An arginine on a loop gives this target site its character: it carries positive charge, yet the surface beside it is largely greasy. A good partner has to satisfy both. The target is a PNPLA domain-containing protein, named for its resemblance to patatin-like phospholipases, and the binder is a designed miniprotein of 63 residues.

Target sequence: MIECGLVLEGGGMKGIYTAGVLEYFMEKNLYFQNCYGVSAGACHLCSYISKQKKRAYRVALNYLKDKNYCSLHSLLTTGDLFNAELCYNQIPNKLDPYDYKTAAKYEGNAYAVVTNIRTGEAEYMPMREMYKDTIAVRASASLPLVSRNVKIGNEYYLDGGIADAVPIRRAIADGNVKNVVILTKETGYVRKQASPMMLNIIKLKYAKYPKIYELTENRYARYNETLQFLEKEEKAGRAFVIRPQRANDIGRIEKNREKLEALYRLGYQDAKKHYGELAAFLKKEKEL
Starting binder sequence: GPPSPASPREMVRILRVQRDKTAGYIAWLKEDSSPGYDRDELRELRAAYRRLRALVEEYERLA

The two are predicted to dock like this:
């Protein structure tokens, strides 16, 4: 186990970039002590902690033509854009079996980041007993406007990106002196304020949960401040960032298999390209 | 799955929900998007939204 944090940003289907990076990490036997996945990052983290090579690739690509994978049809018939029955039951339990036993033996910690819709606070849910903890991964990837609220215990949750899109500060607070961060947003990305239309829709949809509106309104500023903080951590030698160098031609939803395969390969190649620097980063003595 | 509604009033209620979910999907897809890469999906969703809006208006007249 590497004594370092691993922080995974979300990004919808752009998260296949992260799956490519993690595939290279698994090939090099790079397993981190404390892992934090947001949304798509939590989804891809599942196959990493179960040590199932190529599984995240297969899950991301093999169901694109299934109308129950990610579609308006799924949204209108079930309430979830990414179909929950297919994604969190049929795939892991029948179609591409998840190795629950190997995941349970992961010697580190893994967390799915979720947003409590009542409090507006991020929570970091263990990914230890995946038979029980798959609901936390689902909650982490349950996007506002296009997913149902997810009940866990007595609370309701949505996507972790609302409250904590890049959980570098939580990773540091948990005692990780060094952190590897995988972003799906390209170098130079600056998040813009949500449009007035988006804010009005959120206000109406989540009228009972005013914290969701507040978080959506200030999300751009909090995200950009977090990336500025991450840059400082990187310059100080405490963080190592892997991210696309340029914007790609893939949005949050992509139906073209070849484009998604190219983005997966880019993630793998970026990890490989920077492996020497990553290995040096992991071996350096702590600053301070 | 779709219910088997009998009345125009019930159809208005169902179609309004579908219209509003489609609008939410459009809004979500446009949030924070990098330049223009979702154009085909947005085109299809906007067409679906227009169809749902027209159906709502039609059934409102019948209700």
């Amino acid at each position: 186990m590497i004594e370092c944090g691993l922080v995974l940003e979300g990004g919808g289907m752009k998260g296949i970039y992260t799956a490519g990076v993690l595939e290279y990490f698994m090939e090099k036997n790079l397993y981190f002590q404390n892992c934090y996945g947001v949304s798509a990052g939590a989804c891809h983290l599942c196959s990493y902690i179960s040590k199932q090579k190529k599984r995240a690739y297969r899950v991301a690509l093999n169901y694109l033509k299934d109308k129950n994978y990610c579609s308006l049809h799924s949204l209108l018939t079930t309430g979830d854009l990414f179909n929950a029955e297919l994604c969190y039951n049929q795939i892991p339990n029948k179609l591409d079996p998840y190795d629950y036993k190997t995941a349970a033996k992961y010697e580190g910690n893994a967390y799915a980041v979720v947003t409590n819709i009542r409090t507006g606070e991020a929570e970091y849910m263990p990914m230890r007993e995946m038979y029980k903890d798959t609901i936390a991964v689902r909650a982490s990837a349950s996007l506002p406007l296009v997913s149902r609220n997810v009940k866990i215990g007595n609370e309701y949750y949505l996507d972790g990106g609302i409250a904590d899109a890049v959980p570098i500060r939580r990773a540091i607070a948990d005692g990780n002196v060094k952190n590897v961060v995988i972003l799906t947003k390209e170098t130079g990305y600056v998040r813009k304020q949500a449009s007035p239309m988006m804010l009005n829709i959120i206000k109406l949809k989540y009228a009972k949960y005013p914290k969701i509106y507040e978080l959506t309104e200030n999300r751009y500023a909090r995200y950009n401040e977090t990336l500025q903080f991450l840059e400082k951590e990187e310059k100080a030698g405490r963080a190592f960032v892997i991210r696309p160098q340029r914007a790609n031609d893939i949005g949050r939803i992509e139906k073209n298999r070849e484009k998604l395969e190219a983005l997966y390969r880019l993630g793998y190649q970026d990890a490989k390209k920077h492996y020497g620097e990553l290995a040096a980063f992991l071996k350096k003595e702590k600053e301070l | 799955g779709p219910p088997s509604p009998a009345s125009p009033r019930e159809m208005v209620r169902i179609l309004r929900v579908q219209r509003d979910k489609t609008a939410g999907y459009i809004a979500w897809l446009k949030e924070d998007s990098s330049p223009g890469y979702d154009r085909d999906e947005l085109r299809e969703l906007r067409a679906a939204y227009r169809r749902l809006r027209a159906l709502v208006e039609e059934y409102e007249r019948l209700a």

That arginine is Arg252. Nearby are the target's Arg191, Lys185 and Lys255, also positive, and a hydrophobic stretch including Leu72, Leu75, Leu76, Met198 and Ile253. In the starting binder, Tyr25 and Trp28 on helix 1 cover much of the greasy surface, while Glu31 and Asp32, on the loop after it, face the positive charges.

All structures and binding effects here are calculated, not measured, so whether any design truly binds is unknown. Each step starts from the working design, the best so far, and its mutations are kept only if the prediction improves.

**Step 1: E31Y + Y37L + E41F**

What does E31Y + Y37L + E41F do to binding? It is predicted to weaken binding greatly, so the working design stays unchanged. Before the change, the binder's loop residue Glu31 forms salt bridges with target Arg191, Arg219 and Arg252, and Glu41 on helix 2 pairs with Lys255. Tyr37 only grazes Gly251. The new side chains have no reliable modelled position. Losing two negative charges that face positive ones probably hurts, though the three mutations cannot be separated.

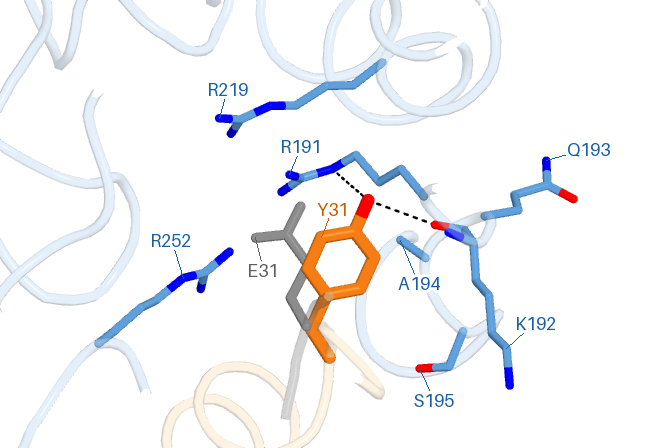
Close-up of E31Y, with the old side chain gray, the new one orange and target residues, including Arg191 and Arg252, blue. Here and below, any dashes link polar atoms that lie close in one sampled model; the text goes by what most predictions agree on, which may be fewer bonds.

**Step 2: E31K + D32E + A48K**

Does E31K + D32E + A48K make the binder–target association less stable? Yes, much less stable by prediction, and none of it is kept. Glu31 and Asp32 sit side by side on the binder's loop, the first pairing with the target's arginines and the second with Lys185. Ala48, on helix 2, lies lightly against Leu72. The replacements cannot be placed with confidence. A likely contributor is Lys31, which brings positive charge to a positive patch; D32E at least preserves the charge.

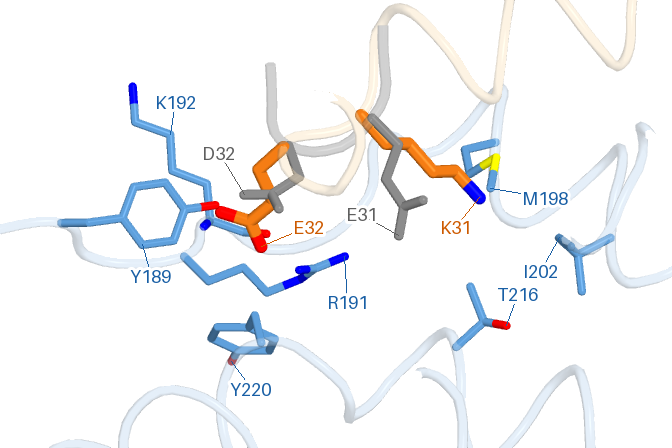
Close-up of E31K and D32E, laid onto the earlier design's pose, near target Tyr189, Arg191 and Met198.

**Step 3: Y37Q**

How does Y37Q affect how well the binder recognises the target? Recognition is predicted to improve, and Gln37 joins the working design. Tyr37, on the loop before helix 2, makes only slight contact with Gly251. Gln37's side chain hydrogen-bonds to the backbone of Asn248 and rests against Asp249, Ile250 and Gly251. Elsewhere, Asp38's side chain gains hydrogen bonds to the backbone of Arg252 and Ile253, while Glu31 loses its salt bridges with Arg191 and Arg252. The gain probably reflects a polar side chain suiting exposed backbone.

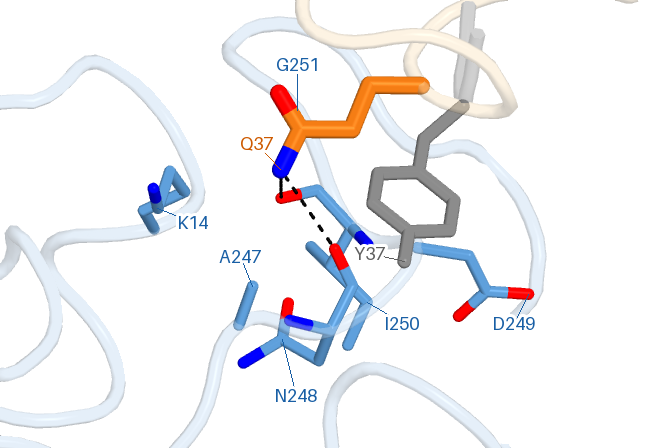
Close-up of Y37Q beside target Asn248, Asp249, Ile250 and Gly251.

**Step 4: G24I + E31L + D38M**

What does G24I + E31L + D38M do to binding? The prediction is weaker binding, so the working design stands. On helix 1, Ile24 now packs against target Leu145, which Gly24 only brushed. In the loop, Leu31 keeps Met198 and adds Ala194. Met38 reaches Ile253 but gives up Asp38's hydrogen bonds to the backbone of Arg252 and Ile253. Asp32 also loses Lys185 and Tyr189. The extra greasy contact apparently does not repay the lost polar ones, though no single mutation can be blamed.

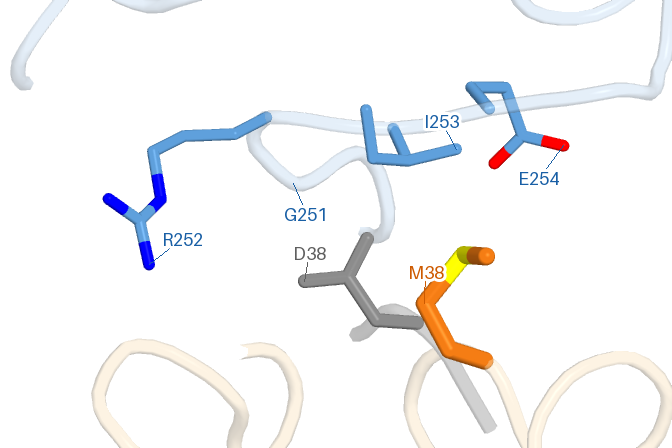
Close-up of D38M near target Gly251, Arg252 and Ile253.

**Step 5: Y25V + A27F + W28L**

Does Y25V + A27F + W28L make the association less stable? Yes, the model expects a large loss of stability, and the mutations are dropped. All three positions lie on helix 1. Val25 only skims the leucines that Tyr25 covered, and Leu28 keeps Leu143 and Val146 but loses Leu81, Arg252 and Ile253. Phe27 gains packing on Leu145, Met197 and Ile201. Two large aromatic side chains becoming smaller probably leaves greasy surface uncovered, but the whole binder also shifts, which blurs the cause.

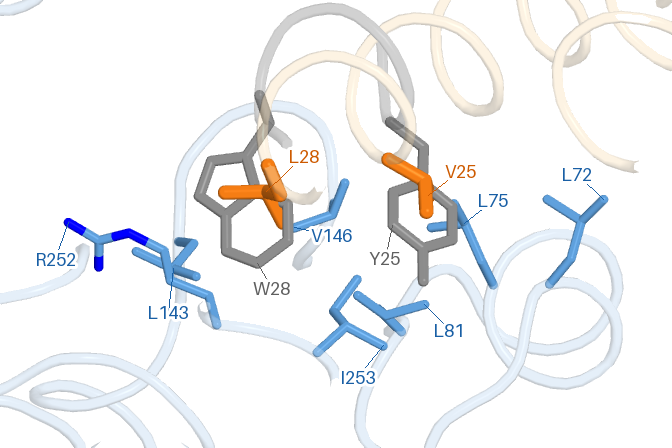
Close-up of Y25V and W28L among target Leu72, Leu81, Val146, Arg252 and Ile253.

**Step 6: K21R + E31A + E44Q**

How does K21R + E31A + E44Q affect recognition of the target? Recognition is predicted to suffer, and the working design is unchanged. Arg21, on helix 1, still packs on Leu75 and Leu76, and its side chain adds hydrogen bonds to their backbone. Ala31 stays against Met198, and Gln44 on helix 2 merely grazes Lys255. Thr22 loses Leu72. These contacts do not clearly explain the decline; removing Glu31's negative charge near the arginines is one possibility.

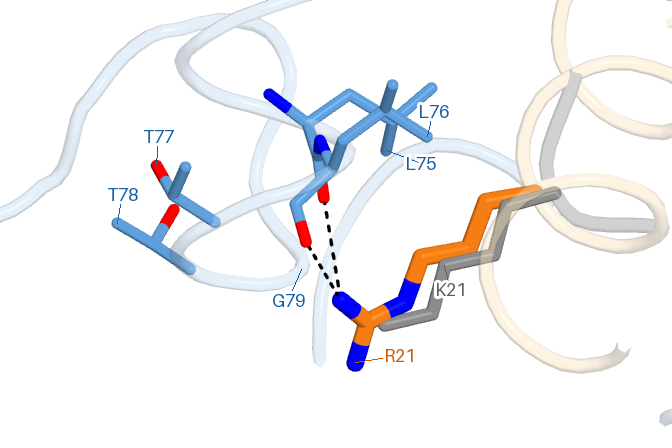
Close-up of K21R beside target Leu75, Leu76 and Gly79.

**Step 7: Q18M + G24Y + E41V**

What does Q18M + G24Y + E41V do to binding? Weaker binding is predicted, and nothing is carried forward. Met18, near the start of helix 1, packs on target Leu76 just as Gln18 did. Tyr24 gains a firmer hold on Ile201. Val41, on helix 2, keeps Ile253 but cannot maintain Glu41's salt bridge with Lys255. That lost charge pairing may matter, although the mutations are not tested apart.

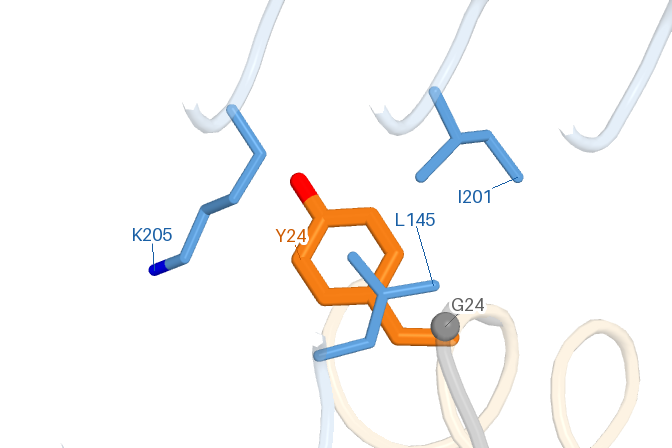
Close-up of G24Y near target Leu145, Ile201 and Lys205.

**Step 8: Y25V**

Does Y25V, on its own, make the association less stable? Yes, it is predicted to be far less stable, so Tyr25 stays. Midway along helix 1, Tyr25 packs on target Leu72, Leu75, Leu81 and Val146. Val25 retains only Val146, and Asp32 on the loop loses its contacts with Lys185 and Tyr189. The likeliest reason is size: valine is too small to cover this leucine-rich surface.

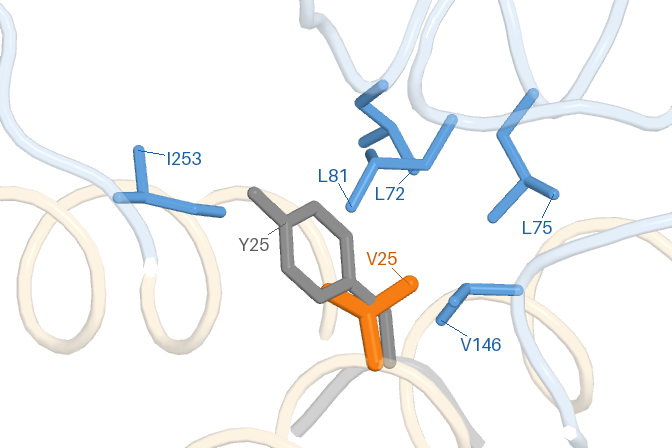
Close-up of Y25V against target Leu72, Leu75, Leu81 and Val146.

**Step 9: Y25W**

How does Y25W affect recognition at the same helix 1 position? Recognition is predicted to suffer badly, and Tyr25 stays again. The tyrosine's packing on Leu72, Leu75, Leu81 and Val146 is the reference, but Trp25 has no dependable modelled placement, so its contacts cannot explain the result. Tryptophan is aromatic but larger, and valine is smaller; with both predicted to do much worse, tyrosine's size seems to suit this spot.

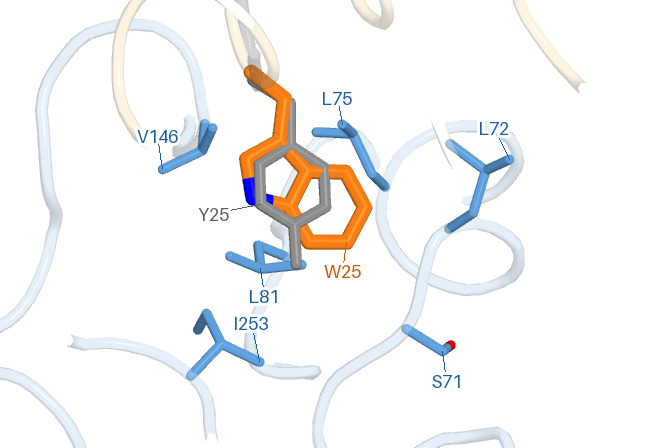
Close-up of Y25W near target Leu72, Leu75, Leu81 and Val146.

**Step 10: D20F + E31D + D38N**

What does D20F + E31D + D38N do to binding? It is predicted to strengthen binding, and all three mutations enter the working design. Asp20, on helix 1, has no lasting target contact, whereas Phe20 packs on Ile201, Leu204 and Lys205. In the loop, Asp31 keeps Met198, gains a salt bridge with Arg191 and makes a backbone hydrogen bond to Arg252. Asn38 loses Asp38's hydrogen bonds. Phe20's match with a greasy surface plausibly helps, but the credit is shared.

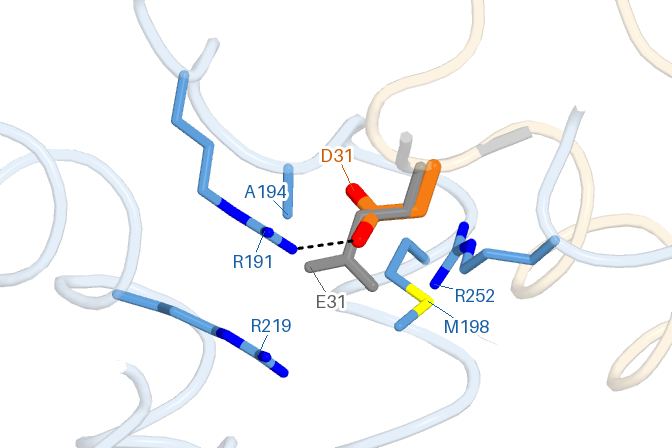
Close-up of E31D near target Arg191, Met198 and Arg252.

**Step 11: K21L + T22A + L45G**

Does K21L + T22A + L45G make the association less stable? No, it is predicted to become more stable, and all three mutations are kept. Leu21 holds the same helix 1 packing on Leu75 and Leu76 as Lys21. Ala22 and, on helix 2, Gly45 give up their packing on Leu72, which Glu44 takes over. Gln18's side chain now hydrogen-bonds to the backbone of Leu76, and Asp31 adds a salt bridge with Arg252. An uncharged Leu21 probably suits its leucine neighbours, though it is not tested alone.

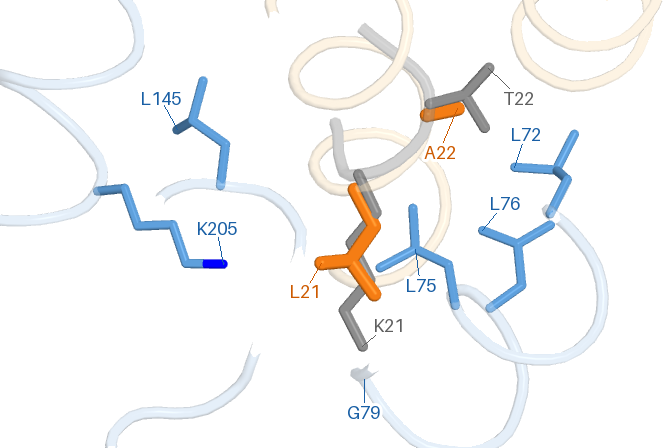
Close-up of K21L and T22A beside target Leu72, Leu75 and Leu76.

**Step 12: A23S**

How does A23S affect recognition of the target? Recognition is predicted to look essentially the same, so the working design keeps Ala23. This helix 1 residue lies only lightly against target Met197 and Ile201, and Ser23 does likewise. The two side chains are close in size, which probably explains why so little changes.

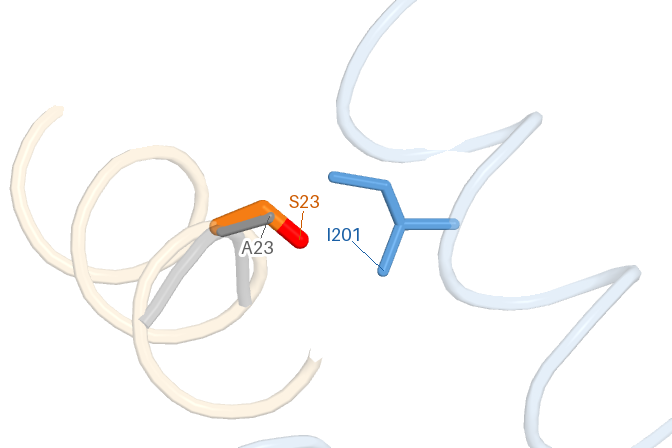
Close-up of A23S near target Ile201.

**Step 13: Q18W + D31K + S33E**

What does Q18W + D31K + S33E do to binding? A large weakening is predicted, and the working design remains as it was. Trp18 only brushes Leu76, without Gln18's hydrogen bond to its backbone. In the loop, Lys31 replaces Asp31's salt bridges with positive charge close to Arg191 and Arg252. Glu33 finds no steady partner, and Asp32 loses Lys185. Repulsion between like charges is a likely part of the problem.

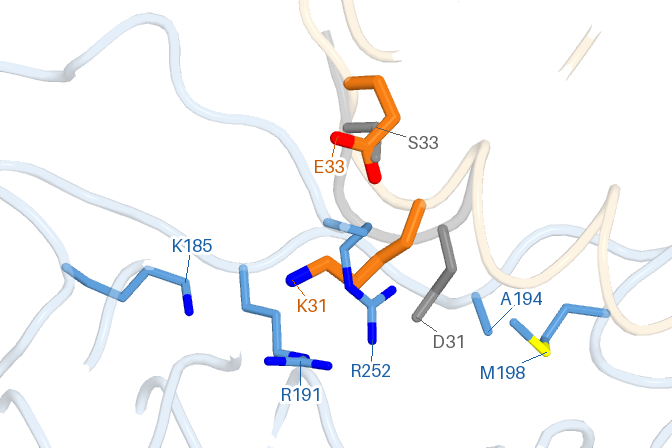
Close-up of D31K and S33E near target Lys185, Arg191 and Arg252.

**Step 14: L29R + Q37V + E44S**

Does L29R + Q37V + E44S make the association less stable? Yes, the predicted loss of stability is large, and the mutations are rejected. At the end of helix 1, Arg29 still packs on Ile253. Val37 leaves Gly251, and Ser44 on helix 2 barely reaches Leu72. Asp32 swaps Lys185 and Tyr189 for Arg252. Placing a charged side chain at position 29, against greasy Ile253, may contribute, but the set does not isolate it.

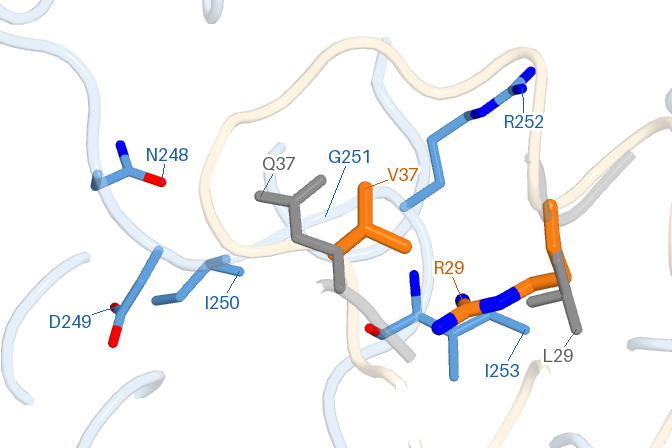
Close-up of L29R and Q37V near target Gly251, Arg252 and Ile253.

**Step 15: L21G + L29A + N38F**

How does L21G + L29A + N38F affect recognition? Recognition is predicted to suffer severely, so none of it is retained. On helix 1, Gly21 scarcely meets Leu75 and Leu76, and Ala29 no longer packs on Ile253. Phe38, in the loop, loses Gly251 along with Asn38's hydrogen bonds to the backbone of Arg252 and Ile253. Gln37 regains its hydrogen bond to Asn248's backbone. Trimming two leucines probably uncovers greasy surface, though Phe38 may share the blame.

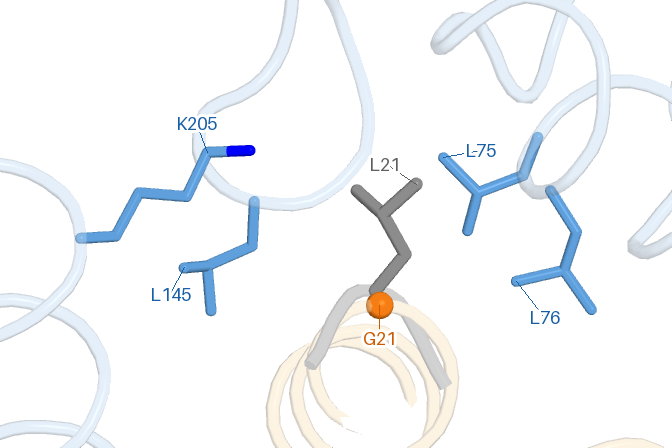
Close-up of L21G beside target Leu75 and Leu76.

**Step 16: F20E + L21F + E41D**

What does F20E + L21F + E41D do to binding? It is predicted to weaken binding, leaving the working design in place. Glu20 loses all of Phe20's packing on Ile201, Leu204 and Lys205. Its helix 1 neighbour Phe21 keeps Leu75 but trades Leu76 for Gly79. Asp41, on helix 2, still packs on Ile253. The likeliest weakness is a charged Glu20 facing Ile201 and Leu204, but this remains a combined test.

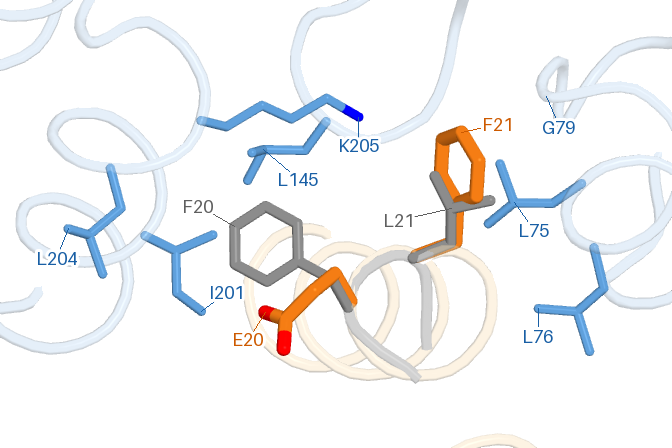
Close-up of F20E and L21F near target Leu75, Leu76, Ile201 and Leu204.

**Step 17: F20Y + A23L + D32A**

Does F20Y + A23L + D32A make the association less stable? Yes, it is predicted to be less stable, and the working design is not altered. Tyr20 only skims Leu204, while Leu23, also on helix 1, gains packing on Met197 and Ile201. In the loop, Ala32 loses Asp32's salt bridges with Lys185 and Arg191 and its hydrogen bond to Tyr189. Losing that negative charge is a plausible reason, with Tyr20's looser fit another.

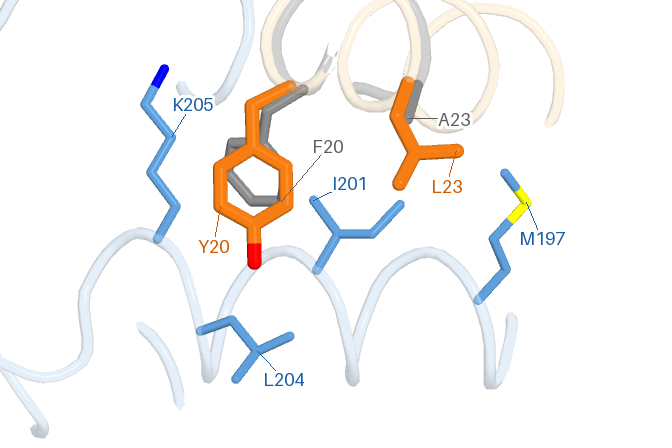
Close-up of F20Y and A23L near target Met197, Ile201 and Leu204.

**The best design**

The best design is the one reached at step 11, carrying D20F, K21L, T22A, E31D, Y37Q, D38N and L45G. It is predicted to be far better than the start.

Final binder sequence: GPPSPASPREMVRILRVQRFLAAGYIAWLKDDSSPGQNRDELREGRAAYRRLRALVEEYERLA

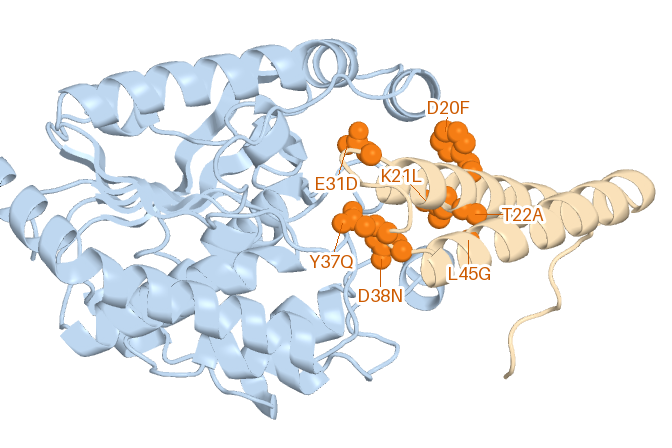
The whole final complex, with the target pale blue, the binder pale orange and the side chains that differ from the start as orange spheres.

**What this target wants from a binder**

The predictions favor a greasy helix 1 followed by an acidic loop. The clearest lesson is Tyr25: both replacements tested alone, one smaller and one larger, do far worse. Trp28 appears to support the same surface, but it is only changed alongside others. Phe20 and Leu21 look well matched to Ile201, Leu204, Leu75 and Leu76, and Leu29 to Ile253, again on combined evidence.

In the loop, keep a negative charge at positions 31 and 32, facing Arg191, Arg252 and Lys185. Every set that removes the charge at either position is predicted to do worse, and lysine at 31 appears only in sets that do much worse. Gln37 earns its place alone; at position 38, a small polar side chain looks safer than a bulky greasy one. Position 23 tolerates serine. Above all, avoid positive charge facing the arginines, and avoid trading the helix's well-fitted greasy side chains for small or charged ones.